Scientist: Which surface does the binder cover? The target is an ArsR family transcriptional regulator from Flavobacterium, and the binder is a nanobody, numbered sequentially along its chain.

Target: MLTESRVDILKIIHKNSKITIRELSENIGLSLSAIDKNLLFLKDLGILKRMKGANGGYWVIHFKLP

Starting binder: EVQLVESGGGLVQAGGSLGLSCSASGLIFDYTPMGWYRQAPGKQREFVARILLEFLIDYADTVKGRFTISRDNAKNTVYLQMNSLKPEDTAVYYCSSLTLSGVRYWGQGTLVTVSS

This is the structural model for those sequences.
């Protein structure tokens, strides 16, 4: 479920909620496709949500785990 | 085999403090959400606190500001510091984990009794 890469994604998003998928890929060293899969997993788990903003959106991390 | 072992329960006066510990084995601790639940006699088990990361912590409204959850990944241990204890905090406290497969495990519990 949660892996080192998925926890690293959360740590990076916590520091920069407007980080892009490209920036995540560069920071973690995974492909864009791998980042997308990990983000989808975190969203499906309910721990991460993408919000829309005027300039491309941002991430919100939820504390309410099952 | 996953094992969760609580310790630190006991009798304490209202207004007092008590620290609980939970040692975990048989799981990948660093990436596993950990939590505390409690059950008073005749009542349903209720959520107290949960933690994944130092910035991903959640508390029940009834304990916010009085209880602090923390974890030490080097020791595979999660803690619950309970301050300003009230008689209604009297319960068996259970350590809990939610594994990668979505299975929740429970410890055997540690009794906390808060006397007035």
């Amino acid at each position: 479920m949660l892996t080192e890469s998925r926890v690293d994604i959360l740590k990076i998003i916590h520091k920069n909620s407007k980080i892009t998928i490209r920036e995540l890929s560069e920071n973690i060293g995974l492909s864009l496709s791998a980042i997308d899969k990990n983000l989808l997993f975190l969203k499906d788990l309910g721990i991460l949500k993408r919000m829309k903003g005027a300039n491309g959106g941002y991430w919100v991390i939820h504390f309410k785990l099952p | 085999e996953v094992q969760l072992v609580e310790s630190g329960g006991g009798l304490v006066q209202a207004g007092g403090s008590l620290g609980l510990s939970c040692s975990a084995s048989g799981l990948i601790f660093d990436y596993t959400p950990m939590g505390w639940y409690r059950q008073a006699p005749g009542k349903q088990r209720e959520f107290v606190a949960r933690i994944l990361l130092e910035f991903l912590i959640d508390y029940a409204d009834t304990v916010k500001g009085r209880f602090t959850i923390s974890r030490d990944n080097a020791k595979n241990t999660v803690y619950l510091q309970m301050n300003s204890l009230k008689p209604e905090d009297t319960a068996v406290y259970y350590c809990s984990s939610l594994t990668l497969s979505g299975v929740r495990y429970w410890g055997q519990g540690t009794l906390v009794t808060v006397s007035s």

Colleague: A largely hydrophobic patch formed by the target's two ends. At the N-terminal end, including the first helix, are L2, V7, L10, K11 and H14, and at the C-terminal end are I61, F63, L65 and P66. All structures and binding effects here are computed and would need experimental confirmation.

Scientist: Does changing the binder's F to W at position 55, in CDR2, weaken the interaction?

Colleague: No, it is predicted to tighten. Tryptophan keeps phenylalanine's contacts with target L10, K11 and H14 and adds I61, so the larger ring seems to bridge helix and strand. Binder R50 also gains a hydrogen bond to the backbone of target F63. This becomes the working design.

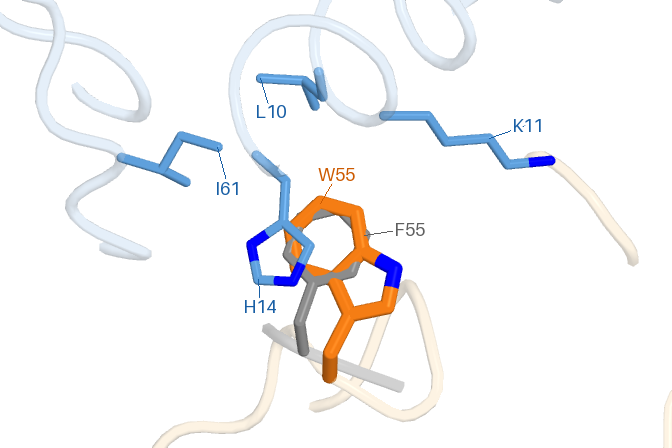
F to W at position 55 beside target L10, K11, H14 and I61, with the old side chain gray, the new one orange and target residues blue. In every panel, a dashed line is a polar contact in that particular model; the discussion ignores those that don't recur across predictions.

Scientist: Do Y to I at 31, P to A at 33, L to R at 56 and L to Y at 100 favour binding?

Colleague: They strongly disfavour it in the prediction, leaving no reliable pose. Binder Y31 normally touches target E4 and V7, P33 meets L65, and L56 meets I61 and F63. A charge in that last hydrophobic spot may be costly, but the changes cannot be separated.

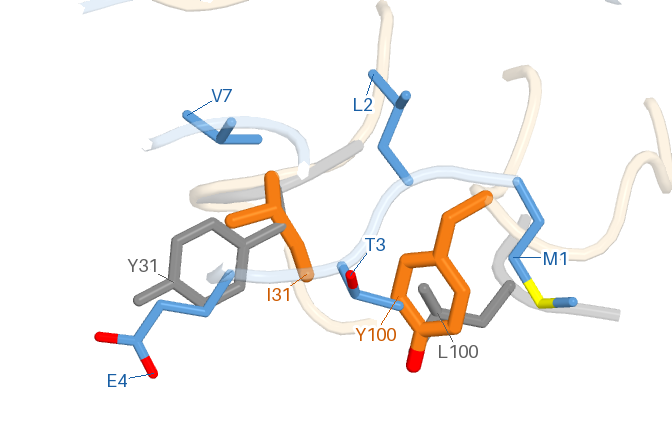
L to Y at 100 and Y to I at 31, overlaid on the earlier pose, near target M1 through E4 and V7.

Scientist: Is the variant with P to H at 33, R to E at 50, I to F at 57 and L to P at 100 an improvement or a regression?

Colleague: A large predicted regression, with no convincing complex. Glutamate cannot donate the hydrogen bond that binder R50 gives to target F63's backbone, though any of these changes could contribute.

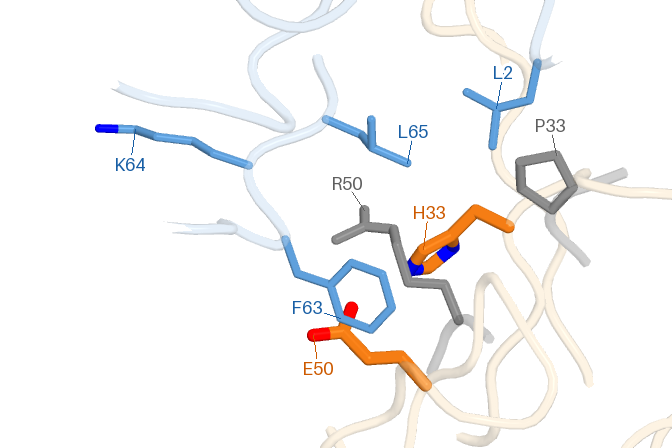
R to E at 50 and P to H at 33, near target L2, F63, K64 and L65.

Scientist: Rate W to Y at 55, D to E at 58, T to S at 99 and L to T at 100 for affinity.

Colleague: Strongly negative, most likely, and the modelled pose is uncertain. The variant alters both the binder's bridging tryptophan and D58, which forms a salt bridge with target K64. Binder positions 99 and 100 have no stable contacts to lose.

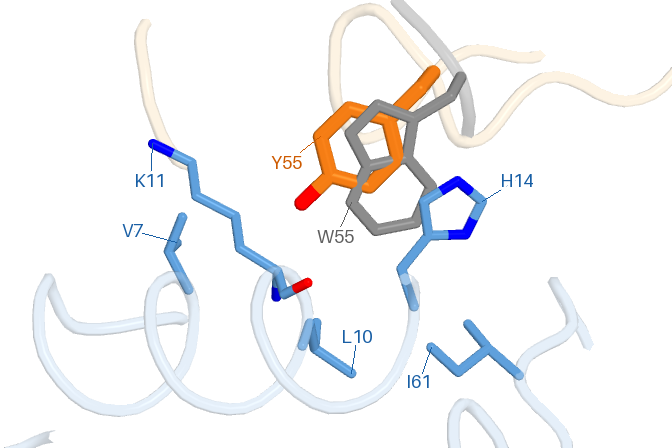
W to Y at 55, near target V7, L10, K11, H14 and I61.

Scientist: After L to Y at 100 alone, in CDR3, does the binder attach better?

Colleague: No, it is predicted to attach less well. Tyrosine reaches target M1, L2 and L45, where leucine has no lasting contact, but binder D58 loses its salt bridge. Accommodating the ring may shift the binder.

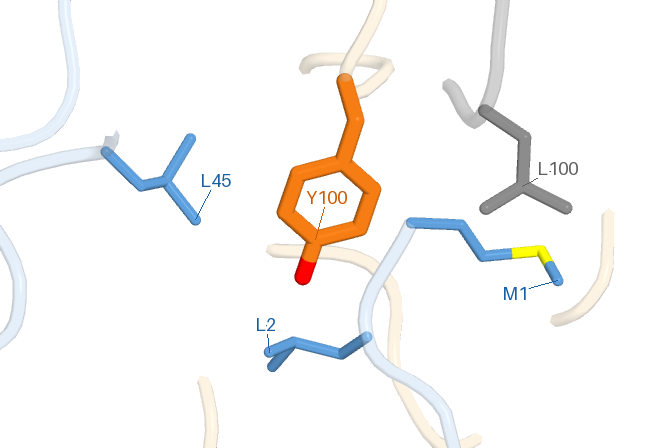
L to Y at 100, with the old binder overlaid on the new pose, near target M1, L2 and L45.

Scientist: Does L to F at 56 weaken the interaction?

Colleague: Yes, in the prediction. Phenylalanine adds target I47 and H62 to leucine's I61 and F63, but binder P33 leaves target L65 and the D58 salt bridge goes. The ring may be too bulky to let its neighbours settle.

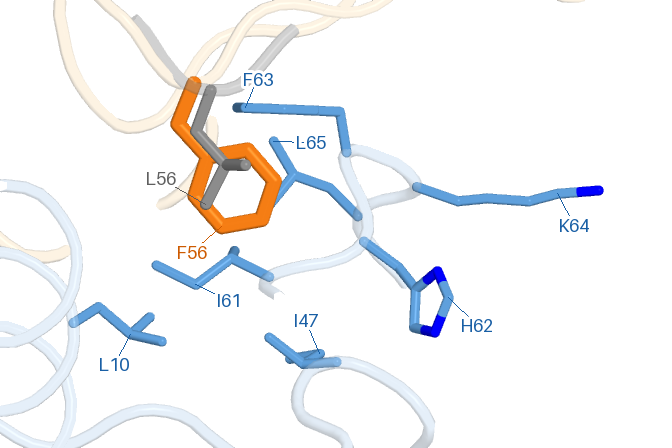
L to F at 56, near target I47, I61, H62 and F63.

Scientist: Comment on L to V at 52, L to Y at 56 and L to I at 100.

Colleague: They are expected to disfavour binding heavily, and no dependable pose emerges. Binder L52 and L56 both rest against target F63, so shortening one and enlarging the other may spoil a shared fit.

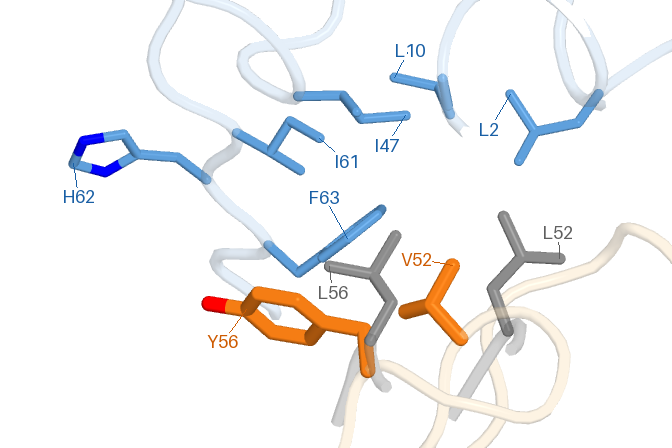
L to Y at 56 and L to V at 52, near target I47, I61, H62 and F63.

Scientist: Is L to V at 52 by itself an improvement or a regression?

Colleague: A large predicted regression, again without a trustworthy pose. Valine is shorter and branches nearer the backbone, so it may miss target F63 or distort CDR2. This change could suffice to explain the previous variant.

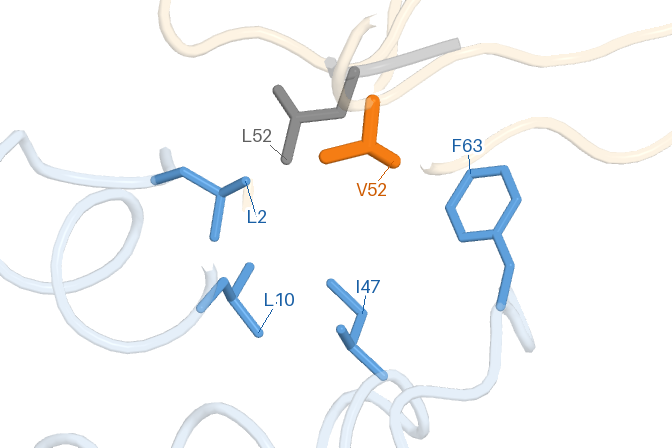
L to V at 52, near target L2, L10, I47 and F63.

Scientist: How would you rate P to G at 33, in CDR1?

Colleague: Negative for predicted affinity. Proline touches target L65, whereas glycine has no side chain to offer and may loosen the loop. Binder D58's salt bridge also disappears.

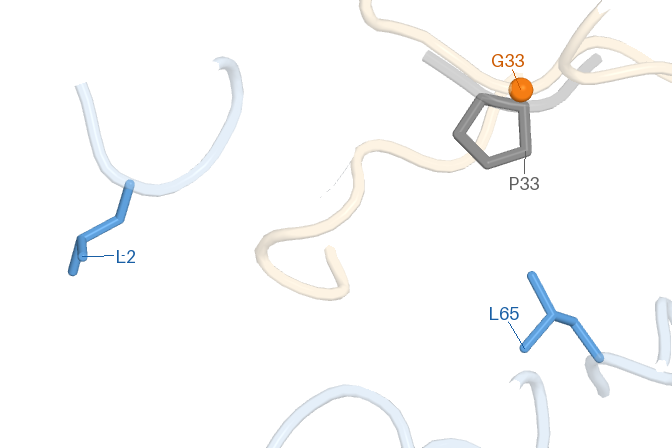
P to G at 33, near target L2 and L65.

Scientist: With Y to G at 31, W to F at 55 and V to Q at 103, does it attach better?

Colleague: No, less well, as modelled. Glycine trades tyrosine's contacts with target E4 and V7 for a backbone hydrogen bond with L2. Phenylalanine gives up target I61, consistent with the earlier preference for tryptophan. Binder position 103 makes no stable contact either way.

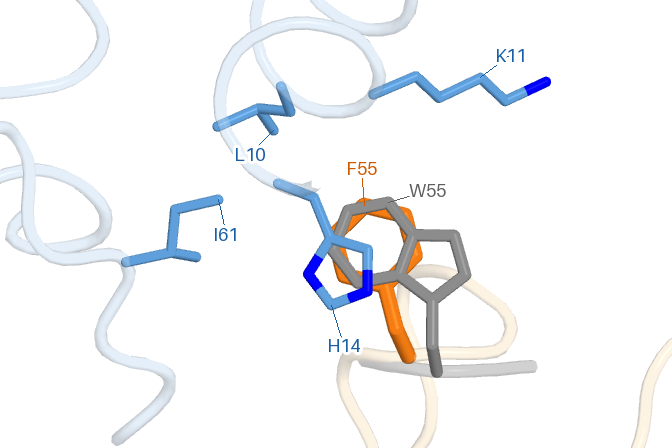
W to F at 55, near target L10, K11, H14 and I61.

Scientist: Do I to A at 28, Y to F at 31 and L to P at 100 weaken the interaction?

Colleague: No, it is predicted to tighten greatly, and this becomes the working design. Binder F31 lies against target T3, E4 and V7, without tyrosine's hydrogen bond to E4. Binder P100 makes a backbone hydrogen bond with target M1, L52 gains V7, and position 28 stays clear. Better seating at the target's N-terminus may outweigh losing the R50 hydrogen bond and D58 salt bridge, though no single change can be credited.

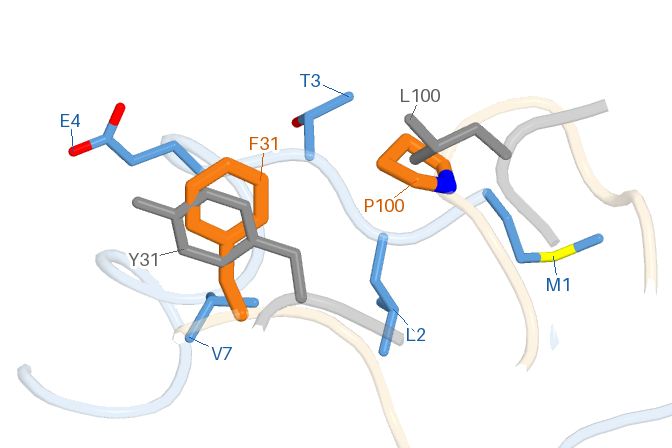
Y to F at 31 and L to P at 100, near target M1 through E4 and V7.

Scientist: Do F to E at 31, L to I at 53 and L to P at 56 favour or disfavour binding?

Colleague: They sharply disfavour predicted binding, with no credible pose. Glutamate would bring a like charge near target E4, and proline could bend CDR2 away from target I61 and F63. Binder L53's fit against target V7 and K11 may suffer too.

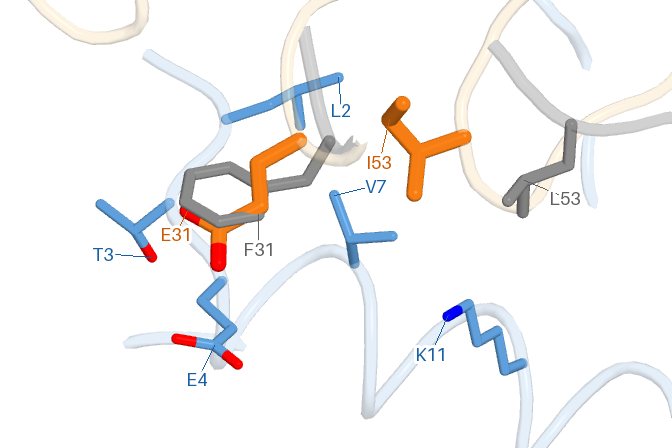
F to E at 31 and L to I at 53, overlaid on the earlier pose, near target T3, E4, V7 and K11.

Scientist: Improvement or regression for P to I at 33, T to S at 99, P to L at 100 and V to G at 103?

Colleague: A predicted improvement, making a new working design. Binder I33 meets target F63 and L65, where proline meets L2 and L65. The restored L100 leaves target M1 for T3 and R6, its backbone hydrogen-bonding to R6, and binder R50 regains its hydrogen bond. Binder S99 only grazes the target and G103 stays clear, so positions 33 and 100 are plausible but unproven contributors.

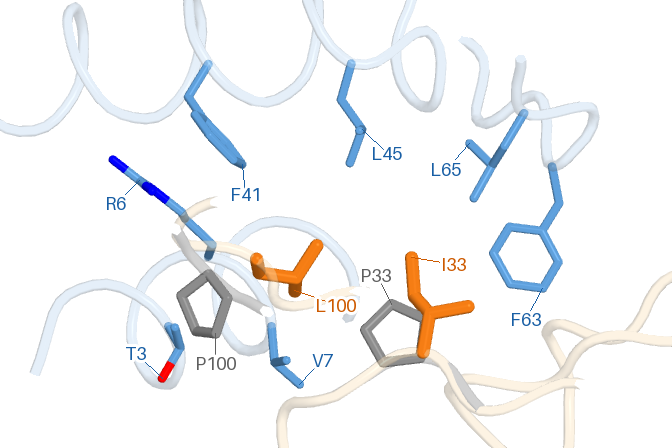
P to L at 100 and P to I at 33, with the old binder overlaid on the new pose, near target T3, R6, F63 and L65.

Scientist: Rate F to N at 31, L to V at 52, L to D at 53 and L to I at 56.

Colleague: Very negative for expected affinity, with no reliable pose. Two hydrophobic partners of target V7 turn polar, and the variant includes the valine at 52 that fares badly alone.

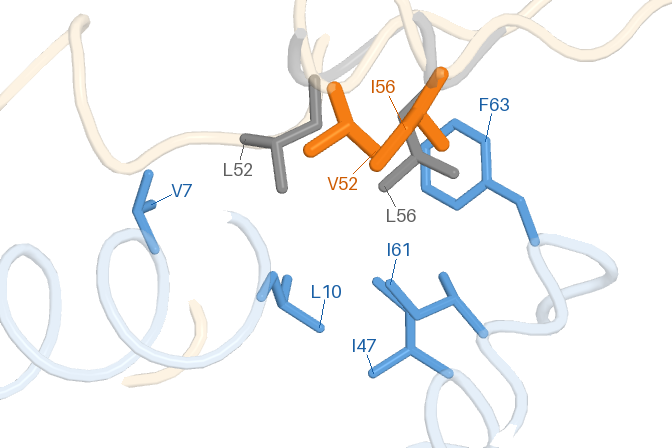
L to I at 56 and L to V at 52, overlaid on the earlier pose, near target V7, I61 and F63.

Scientist: After A to F at 28, I to V at 51 and D to E at 58, does it attach better?

Colleague: No, about as before in the prediction, so the working design stays. Binder F28 picks up target M1, and position 51 still only brushes F63. Binder E58 touches target F63 and K64 but lacks aspartate's salt bridge. Small gains and losses may cancel.

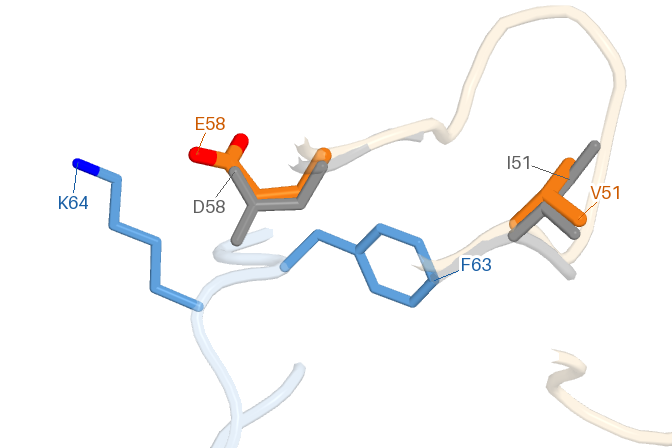
D to E at 58 and I to V at 51, near target F63 and K64.

Scientist: Do I to V at 51, L to Q at 53, S to M at 99 and R to A at 104 weaken the interaction?

Colleague: Yes, the predicted weakening is large. Binder Q53 scarcely reaches target V7 and K11, which leucine covers, and binder L52 loses V7. The other changed positions touch only lightly to begin with, so the polar residue at 53 is my main suspect.

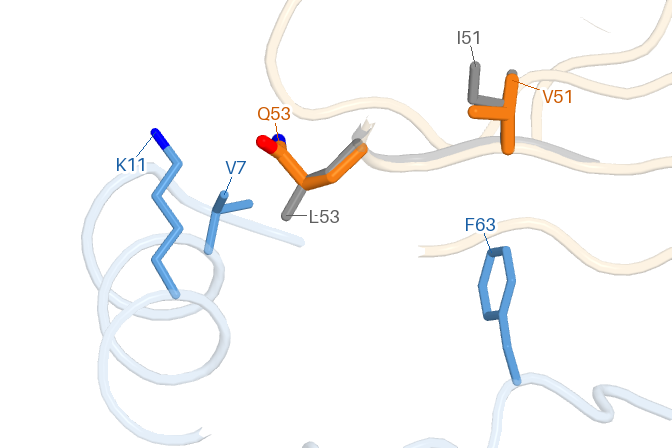
L to Q at 53 and I to V at 51, near target V7, K11 and F63.

Scientist: Comment on F to Y at 31, E to D at 54, W to F at 55 and G to Q at 103.

Colleague: They disfavour predicted binding. Binder Y31 keeps the same partners, and positions 54 and 103 have no stable ones. Binder F55 loses target L10 and I61, again suggesting that the larger ring matters.

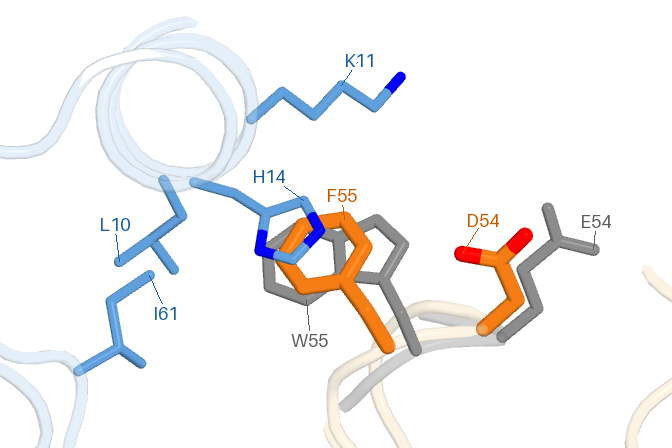
W to F at 55 and E to D at 54, near target L10, K11, H14 and I61.

Scientist: Which design comes out best overall?

Colleague: The one carrying A28, F31, I33, W55, S99 and G103. It has a confidently modelled interface and is predicted to bind far better than the starting binder.

Final binder: EVQLVESGGGLVQAGGSLGLSCSASGLAFDFTIMGWYRQAPGKQREFVARILLEWLIDYADTVKGRFTISRDNAKNTVYLQMNSLKPEDTAVYYCSSLSLSGGRYWGQGTLVTVSS

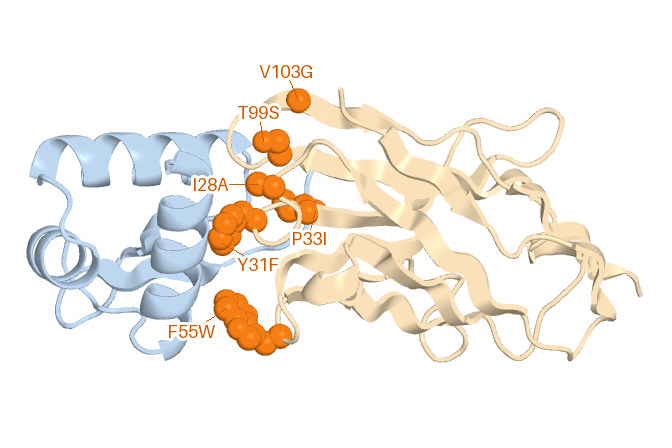
The whole final complex, with the target pale blue, the binder pale orange and side chains differing from the start as orange spheres.

Scientist: What does this target want from a binder?

Colleague: The predictions favour a fitted hydrophobic CDR2: tryptophan at 55 spanning the target's helix and I61, and leucines at 52, 53 and 56 covering target V7, K11, I61 and F63. With support only from combined changes, they also favour phenylalanine at 31 against target V7, isoleucine at 33 against F63 and L65, and leucine at 100 near T3 and R6. Binder R50 and D58 add polar contacts with target F63's backbone and K64, though one improved variant does without both.

The predictions argue against valine at 52, glycine at 33, phenylalanine at 56 and tyrosine at 100, and more tentatively against polar residues at 31 or 53. Extra bulk appears to help only where it leaves neighbouring contacts largely intact.